# Changing a minibinder against a DUF2017 domain-containing protein

Target, a DUF2017 domain-containing protein: MAAIDARGDDVVLGLEDNERSLMLTVFTDLAALLAEEEDEDGRPDSENWEARLGLVERPRPQDPALLRLLPDVDPLDEERSQEFRRLTEFDLKQAKAHNVRIVLNGLAKGPSITLNHDEVLAWMKGLNDLRLVLSVRLGIDTEEAQEEKYARREELEESEELTLTLYDFLTWIQDRLTTTLLSDLPGDDE

Starting binder: MKEVRKIIRKAIKIFNLTDFKDPEDIYFAFDFLINFLKKHNSKAKKFSKEELYKEFYEIFKELIKR

A model of the two together, with the target as the first chain:
């Protein structure tokens, strides 16, 4: 059974072998997903000067649920949000890959994983990215869709049920890490 | 709302959201943190998700200004 404890400024995460193996598998898949769009002709994006200079226009995400859940950085300036994506996409992929590598390195250490503050932040960012991917695949990226999916959970095919269980597990880890970092929340009497 | 705003500012800082470069990641993290606060903080439960989103966005904008 997974456990998370604070130990001074560090966080200790204990994972059972099956939990650790599952996370290694899915974060490896996330790393591969991040690599898919390096270059359509097999060249890294860093050699595509048009992309590095923001000259290649990248469309806004077309998934209506993602747009509703993740509004633009400046909701009053859609063009500015689009330009932000064009100018930063390469750096964004590198930052995400870095976070995933930190997660994979921590998982490789064994069943007891000690994370310093920066490593916890990288784990939270990696968990956020993986959960976003899974939420789109599961079709639970709106509150209504999420409620319906859980209400009909017993009707799910086995593979989809396992994916939802993975999503729940990752959400639980992120919640526990956040609780550790925000342990001094005022007024919470639950 | 004053106390909830303090918690939101702390959460944005601890998550280092001002260092995130992808708007999709930032707003997905907002959604997680809003649900987290409504689950764990009795004062935050009084507000709608839309009200908390507005506060997250306003505080985030304040923190990225120089």
């Amino acid at each position: 059974m997974a456990a998370i404890d604070a130990r001074g400024d560090d966080v200790v995460l204990g994972l059972e072998d099956n939990e650790r193996s599952l996370m290694l598998t899915v974060f490896t898949d996330l790393a591969a997903l991040l690599a898919e769009e390096e270059d359509e002709d097999g060249r890294p994006d860093s050699e595509n000067w048009e992309a590095r200079l923001g000259l290649v226009e990248r469309p806004r995400p077309q998934d209506p649920a993602l747009l509703r859940l993740l509004p633009d950085v400046d909701p009053l300036d859609e063009e500015r949000s689009q330009e932000f994506r064009r100018l930063t996409e390469f750096d964004l992929k590198q930052a995400k890959a870095h976070n995933v590598r930190i997660v994979l390195n921590g998982l490789a250490k064994g069943p007891s994983i000690t994370l310093n503050h920066d490593e916890v932040l990288a784990w939270m960012k990696g968990l956020n990215d993986l959960r976003l991917v899974l939420s789109v695949r599961l079709g639970i990226d709106t509150e209504e869709a999420q409620e319906e999916k859980y209400a009909r959970r017993e009707e799910l095919e086995e593979s989809e049920e396992l994916t939802l269980t993975l999503y729940d597990f990752l959400t639980w880890i992120q919640d526990r890490l956040t609780t550790t970092l925000l342990s001094d929340l005022p007024g919470d009497d639950e | 709302m004053k106390e909830v705003r303090k918690i939101i500012r702390k959460a944005i800082k601890i998550f280092n959201l001002t260092d995130f470069k992808d708007p999709e990641d930032i707003y997905f993290a907002f959604d997680f943190l809003i649900n987290f606060l409504k689950k764990h903080n009795s004062k935050a439960k009084k507000f709608s998700k839309e009200e908390l989103y507005k506060e997250f966005y306003e505080i985030f904008k304040e923190l990225i200004k120089r």

All structures and binding effects described here are predicted by computation, and none has been measured.

## Candidate 1: K10I

The binder change K10I is expected to hurt. In the first helix, K10 rests against target L182, but with isoleucine there the complex cannot be modelled with confidence. Lysine combines a flexible stem with a charged tip, and this position may need such a polar end even beside a leucine. The starting binder remains the parent sequence.

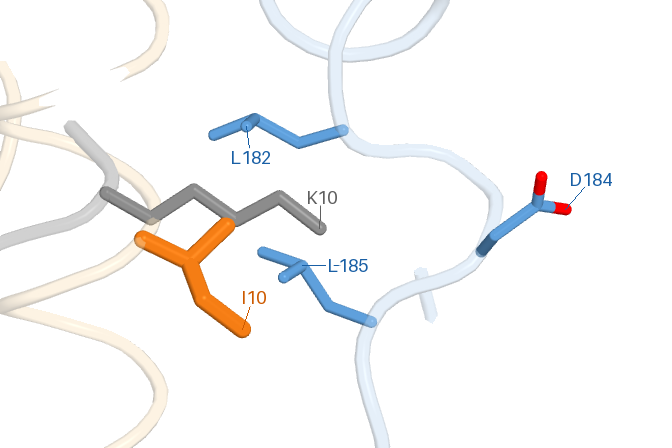
K10I near target L182, D184 and L185, with the old side chain gray, the new one orange and the target's residues blue. Only one of the repeated predictions is pictured each time, with dashes for its possible hydrogen bonds; the text follows the consensus of the predictions, so the two can differ.

## Candidate 2: Y27I+F32S+K49H+Y53W

Together, Y27I+F32S+K49H+Y53W are expected to hurt badly, and are dropped. In the parent's second helix, Y27 touches target L70, and F32 lies against Q174, D175 and T178. In the third, K49 forms a salt bridge with target E143, while Y53 grazes L69. No reliable binding geometry emerges afterwards. Losing aromatic surface or a charge pair could be costly, but the effects cannot be separated.

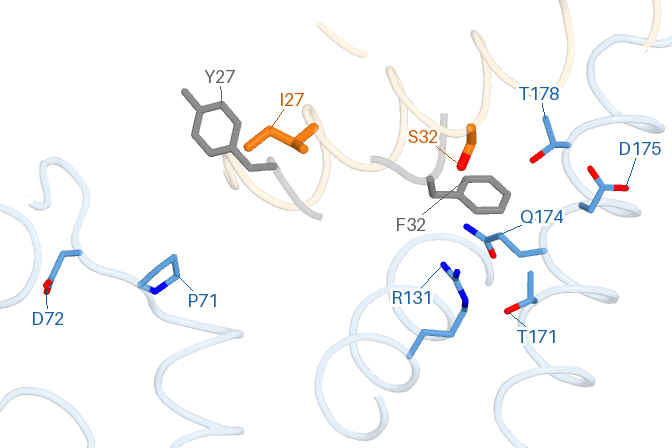
F32S and Y27I, with target residues including P71, Q174, D175 and T178.

## Candidate 3: F20Q

F20Q is expected to make little difference. The binder's loop residue F20 leans on target K125, whereas glutamine only brushes it and the binder shifts. This suggests that the phenylalanine contact is dispensable. The parent sequence keeps F20.

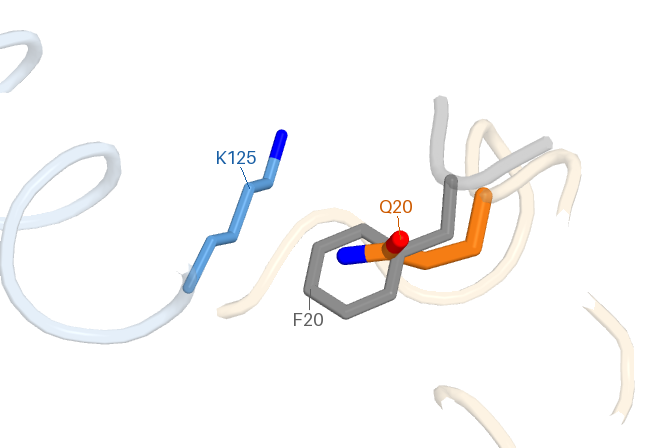
F20Q beside target K125.

## Candidate 4: L33I

L33I is expected to hurt, so leucine stays. This second-helix residue hardly reaches target T178, yet its replacement leaves the binder's placement uncertain. So marginal a contact does not explain the result. Isoleucine branches closer to the backbone and may disturb the binder's own packing.

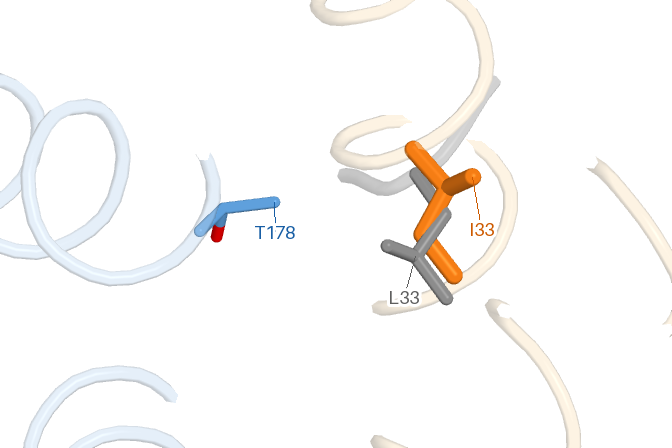
L33I near target T178.

## Candidate 5: I14T

With I14T, predicted binding is essentially unchanged. I14, in the binder's first helix, contacts target L181 and L182. The smaller, more polar threonine keeps only L181 as the binder moves, so full coverage of the leucine pair appears unnecessary here. The change is not kept.

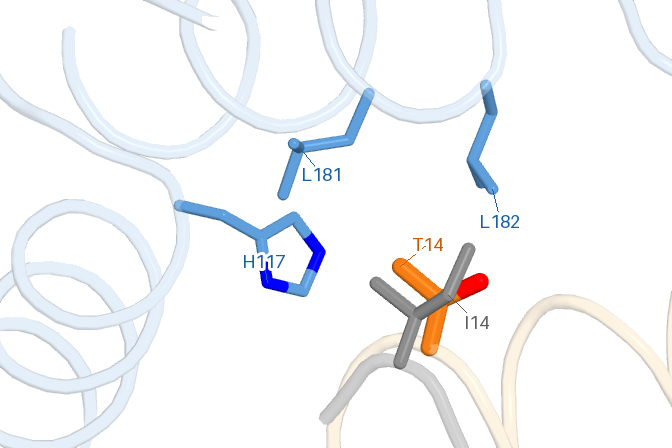
I14T with target H117, L181 and L182.

## Candidate 6: F36L

F36L is expected to hurt severely. From the binder's second helix, F36 spreads across target D175, T178, T179 and L185, and the leucine version has no dependable modelled position on the target. Hydrophobicity alone seems insufficient: the ring's broad, flat face probably matters. F36 stays.

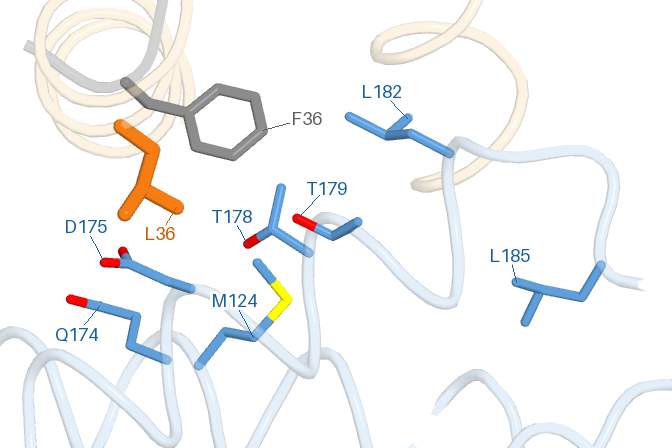
F36L among target residues including D175, T178, T179 and L185.

## Candidate 7: A29M

A29M is expected to help. Alanine, in the binder's second helix, scarcely touches target N128. Methionine settles against both N128 and M124, with some repositioning of the binder. Its long, flexible, nonpolar side chain plausibly fills space that alanine leaves empty. This candidate becomes the parent sequence.

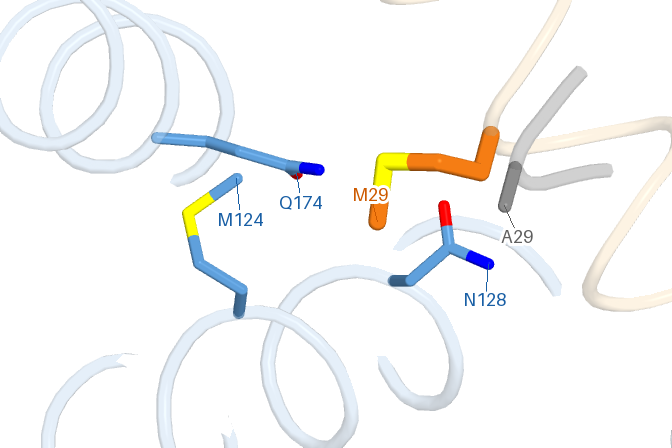
A29M with target M124, N128 and Q174.

## Candidate 8: F32Y

F32Y is expected to hurt and is discarded. Binder F32 sits against target Q174, D175 and T178. Tyrosine hydrogen-bonds to the backbone at Q174 and D175, and also to the D175 and T178 side chains, while binder K10 gains contact with L185. However, binder H40 loses its hydrogen bond and packing with D175, and binder D25 loses its backbone hydrogen bond to N128. The added hydroxyl may disrupt more than it contributes.

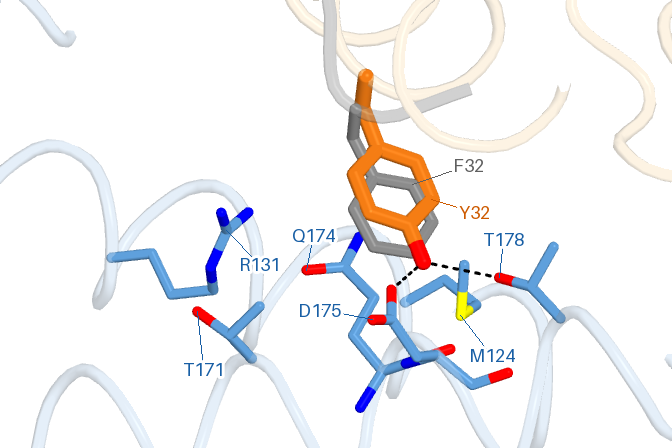
F32Y among target residues including Q174, D175 and T178.

## Candidate 9: F28Y

Adding a hydroxyl through F28Y is expected to hurt. In the binder's second helix, F28 nestles against target N128, R131 and L132. Tyrosine retains only L132, and binder D25 loses its backbone hydrogen bond to N128. The longer, polar-tipped ring probably fits this spot poorly. The parent sequence is unchanged.

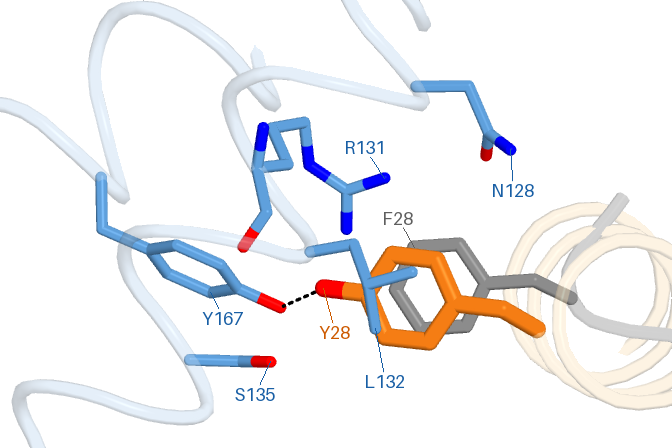
F28Y with target residues including N128, R131 and L132.

## Candidate 10: F20Y

F20Y is expected to help. Both rings lie against target K125, so the contacts do not explain the gain. A hydroxyl may suit a loop position next to a charged residue, although polarity alone brought no benefit with glutamine. The parent sequence now carries F20Y+A29M.

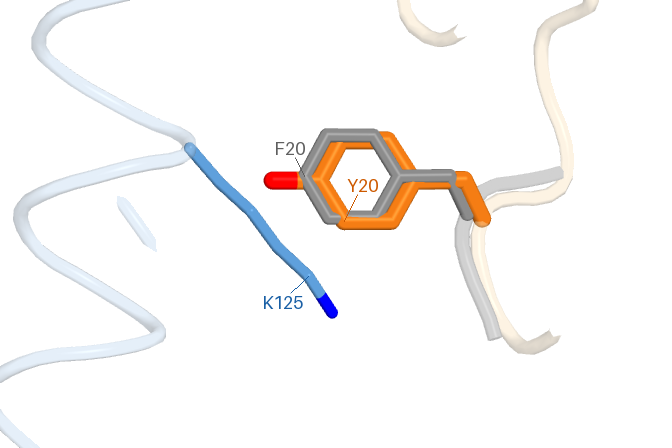
F20Y beside target K125.

## Candidate 11: F32Y

On the updated parent sequence, F32Y is expected to hurt badly. Tyrosine again replaces phenylalanine's simple packing with hydrogen bonds to target Q174, D175 and T178. The binder shifts, and its H40 again lets go of D175. The repeated loss suggests that Y32 competes with H40 for that aspartate, a reminder that new hydrogen bonds need not be a net gain. F32 is retained.

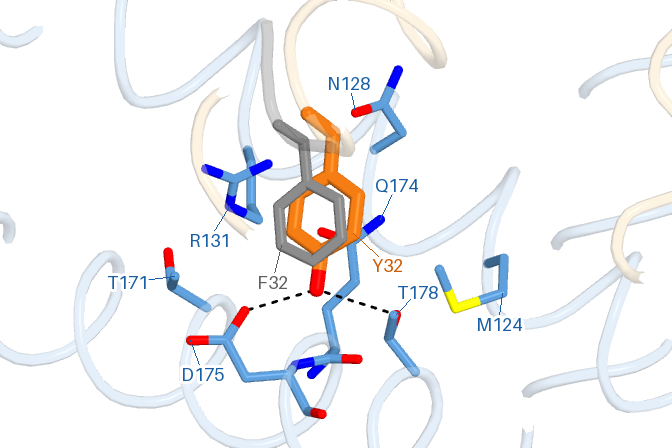
F32Y on the updated parent, with target residues including Q174, D175 and T178.

## Candidate 12: F28M

F28M is expected to be roughly neutral and is not adopted. Methionine preserves phenylalanine's contacts with target N128, R131 and L132. Binder I14 gains a backbone hydrogen bond to target H117, binder N16 meets L121, and binder F32 reaches M124. Binder D25 loses its backbone bond to N128, so that loss alone is unlikely to explain the F28Y result. Position 28 seems to tolerate a nonpolar side chain without a ring.

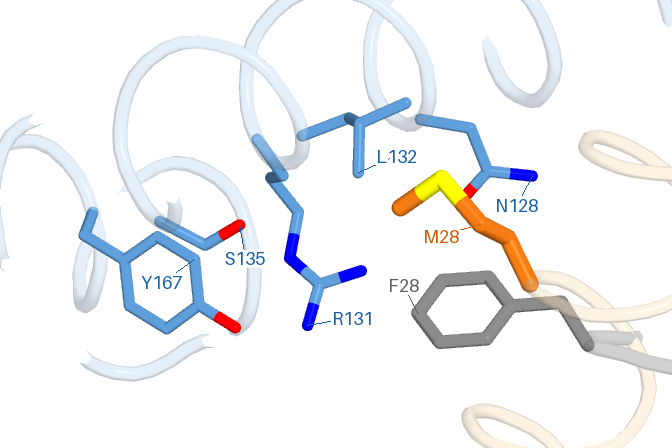
F28M with target residues including N128, R131 and L132.

## Candidate 13: I14L+D22W+E24K+Y57A

The combination I14L+D22W+E24K+Y57A is expected to hurt greatly. Binder L14 keeps target L181 and L182. In the loop, D22 had packed against target L92 and formed a salt bridge with K96; tryptophan gives up K96 and touches L70, P71, F84 and L92. In the second helix, E24 had only skimmed target L132, whereas lysine meets R68 and P71. Neither residue at binder position 57 makes a lasting target contact.

The binder shifts, its F15 gaining target L121 and its D25 losing the bond to N128. The broken salt bridge, a lysine beside an arginine, or weaker internal packing without Y57 could each contribute, but none is isolated. The parent sequence stands.

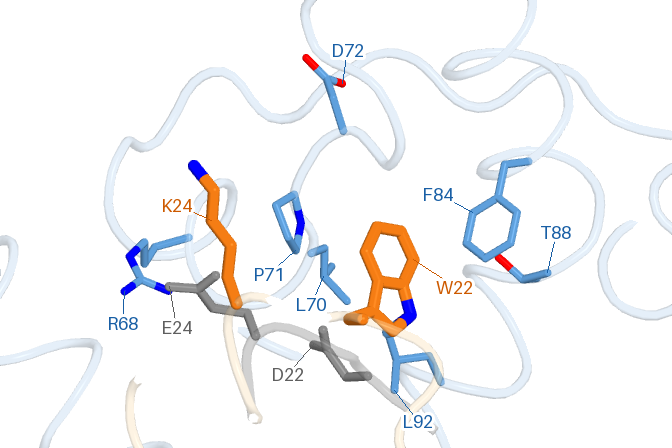
D22W and E24K, with target residues including R68, L70, P71, F84 and L92.

## Candidate 14: K10E+N16D+P23D+F28L

K10E+N16D+P23D+F28L is expected to help. Binder K10, which in this parent touches target L182 and pairs with D184, gives way to a glutamate resting on L185. Loop residue D16 sits against target L121, which asparagine barely reached. Early in the second helix, P23 had just grazed target V73; aspartate lies against F84 and R86 and makes a backbone-to-backbone hydrogen bond with R85. Binder L28 keeps N128 but gives up R131 and L132.

As the binder moves, its A11 meets target L182, I14 gains a backbone bond to H117, and F15 reaches L121. Binder D25 and M29 lose their contacts with N128, and F32 leaves D175. Replacing proline frees a backbone NH and puts an acid near target arginines, which may be useful, though no single change can be credited. This becomes the parent sequence.

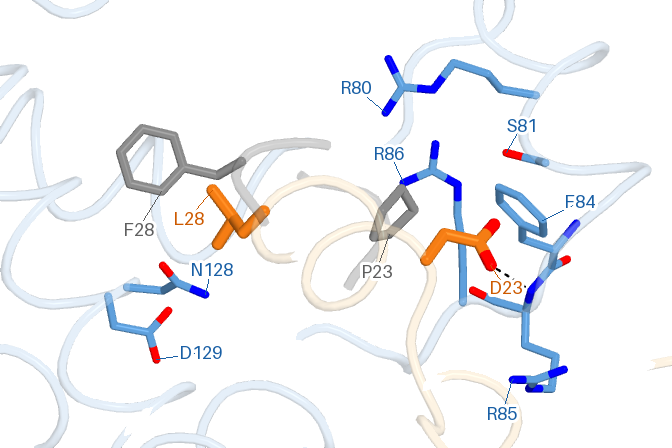
F28L and P23D, with target residues including F84, R85, R86 and N128.

## Candidate 15: E10L+F15Q+Y20Q+D22W

E10L+F15Q+Y20Q+D22W is expected to hurt substantially. In the parent, binder E10 touches target L185, and F15 spans L121, M124, T178, L181 and L182. Binder Y20 rests on K125, while D22 contacts L87 and L92 and hydrogen-bonds to the L87 backbone. The changed binder cannot be placed with confidence. Putting polar glutamine on F15's largely hydrophobic patch is a plausible cause, but any of the changes may contribute. None is kept.

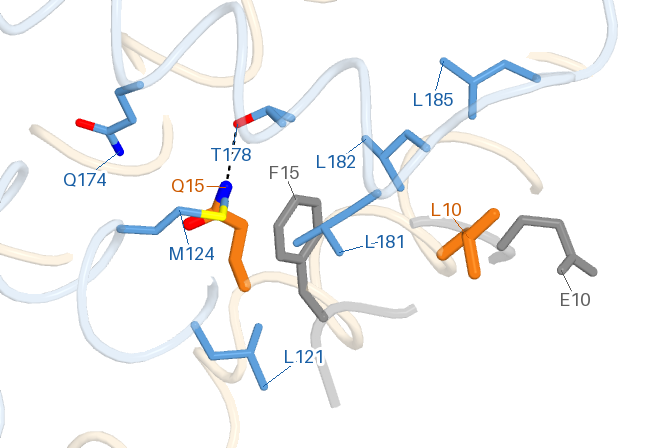
F15Q and E10L, with target residues including L121, M124, L181, L182 and L185.

## The final binder

Candidate 14 is the best overall, carrying K10E+N16D+F20Y+P23D+F28L+A29M. It has a confidently modelled interface and is predicted to bind far better than the starting binder.

Final sequence: MKEVRKIIREAIKIFDLTDYKDDEDIYLMFDFLINFLKKHNSKAKKFSKEELYKEFYEIFKELIKR

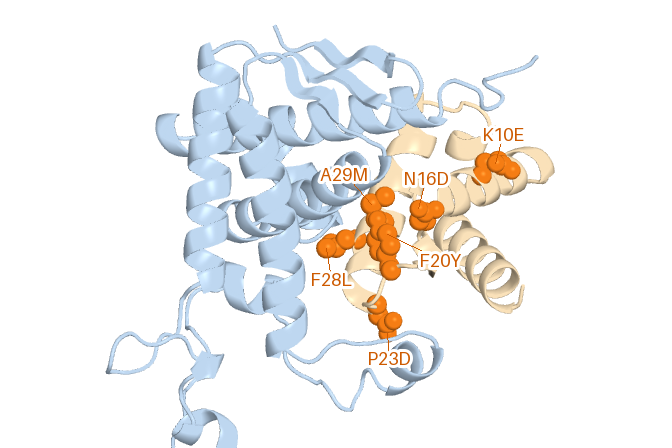
The whole final complex, with the target pale blue, the binder pale orange and side chains that differ from the start as orange spheres.

## What this target wants

The predictions favor nonpolar side chains against the target helices bearing M124 and T178. Binder F36 appears to need its ring, F32 does better without a hydroxyl, and methionine beats alanine at position 29, where it reaches M124. F15 covers the neighboring leucine-rich patch, though it is never changed alone. Binder position 28 accepts phenylalanine or methionine, and leucine in combination, while position 14 tolerates threonine.

Around this core, the favored model pairs binder D25 with target K96, K39 and H40 with D175, and K49 with E143. Binder D22 and D23 hydrogen-bond to the backbone of the target loop spanning R85 to L87, and Y27 engages R80 and F84. These contacts are not tested individually. Tyrosine is the best residue tried at binder position 20, and position 10 seems to prefer a long, charged side chain.

The predictions argue against tyrosine at binder positions 28 and 32, leucine at 36, and isoleucine at 10 or 33. Tryptophan at 22 is also suspect, although it appears only alongside other changes.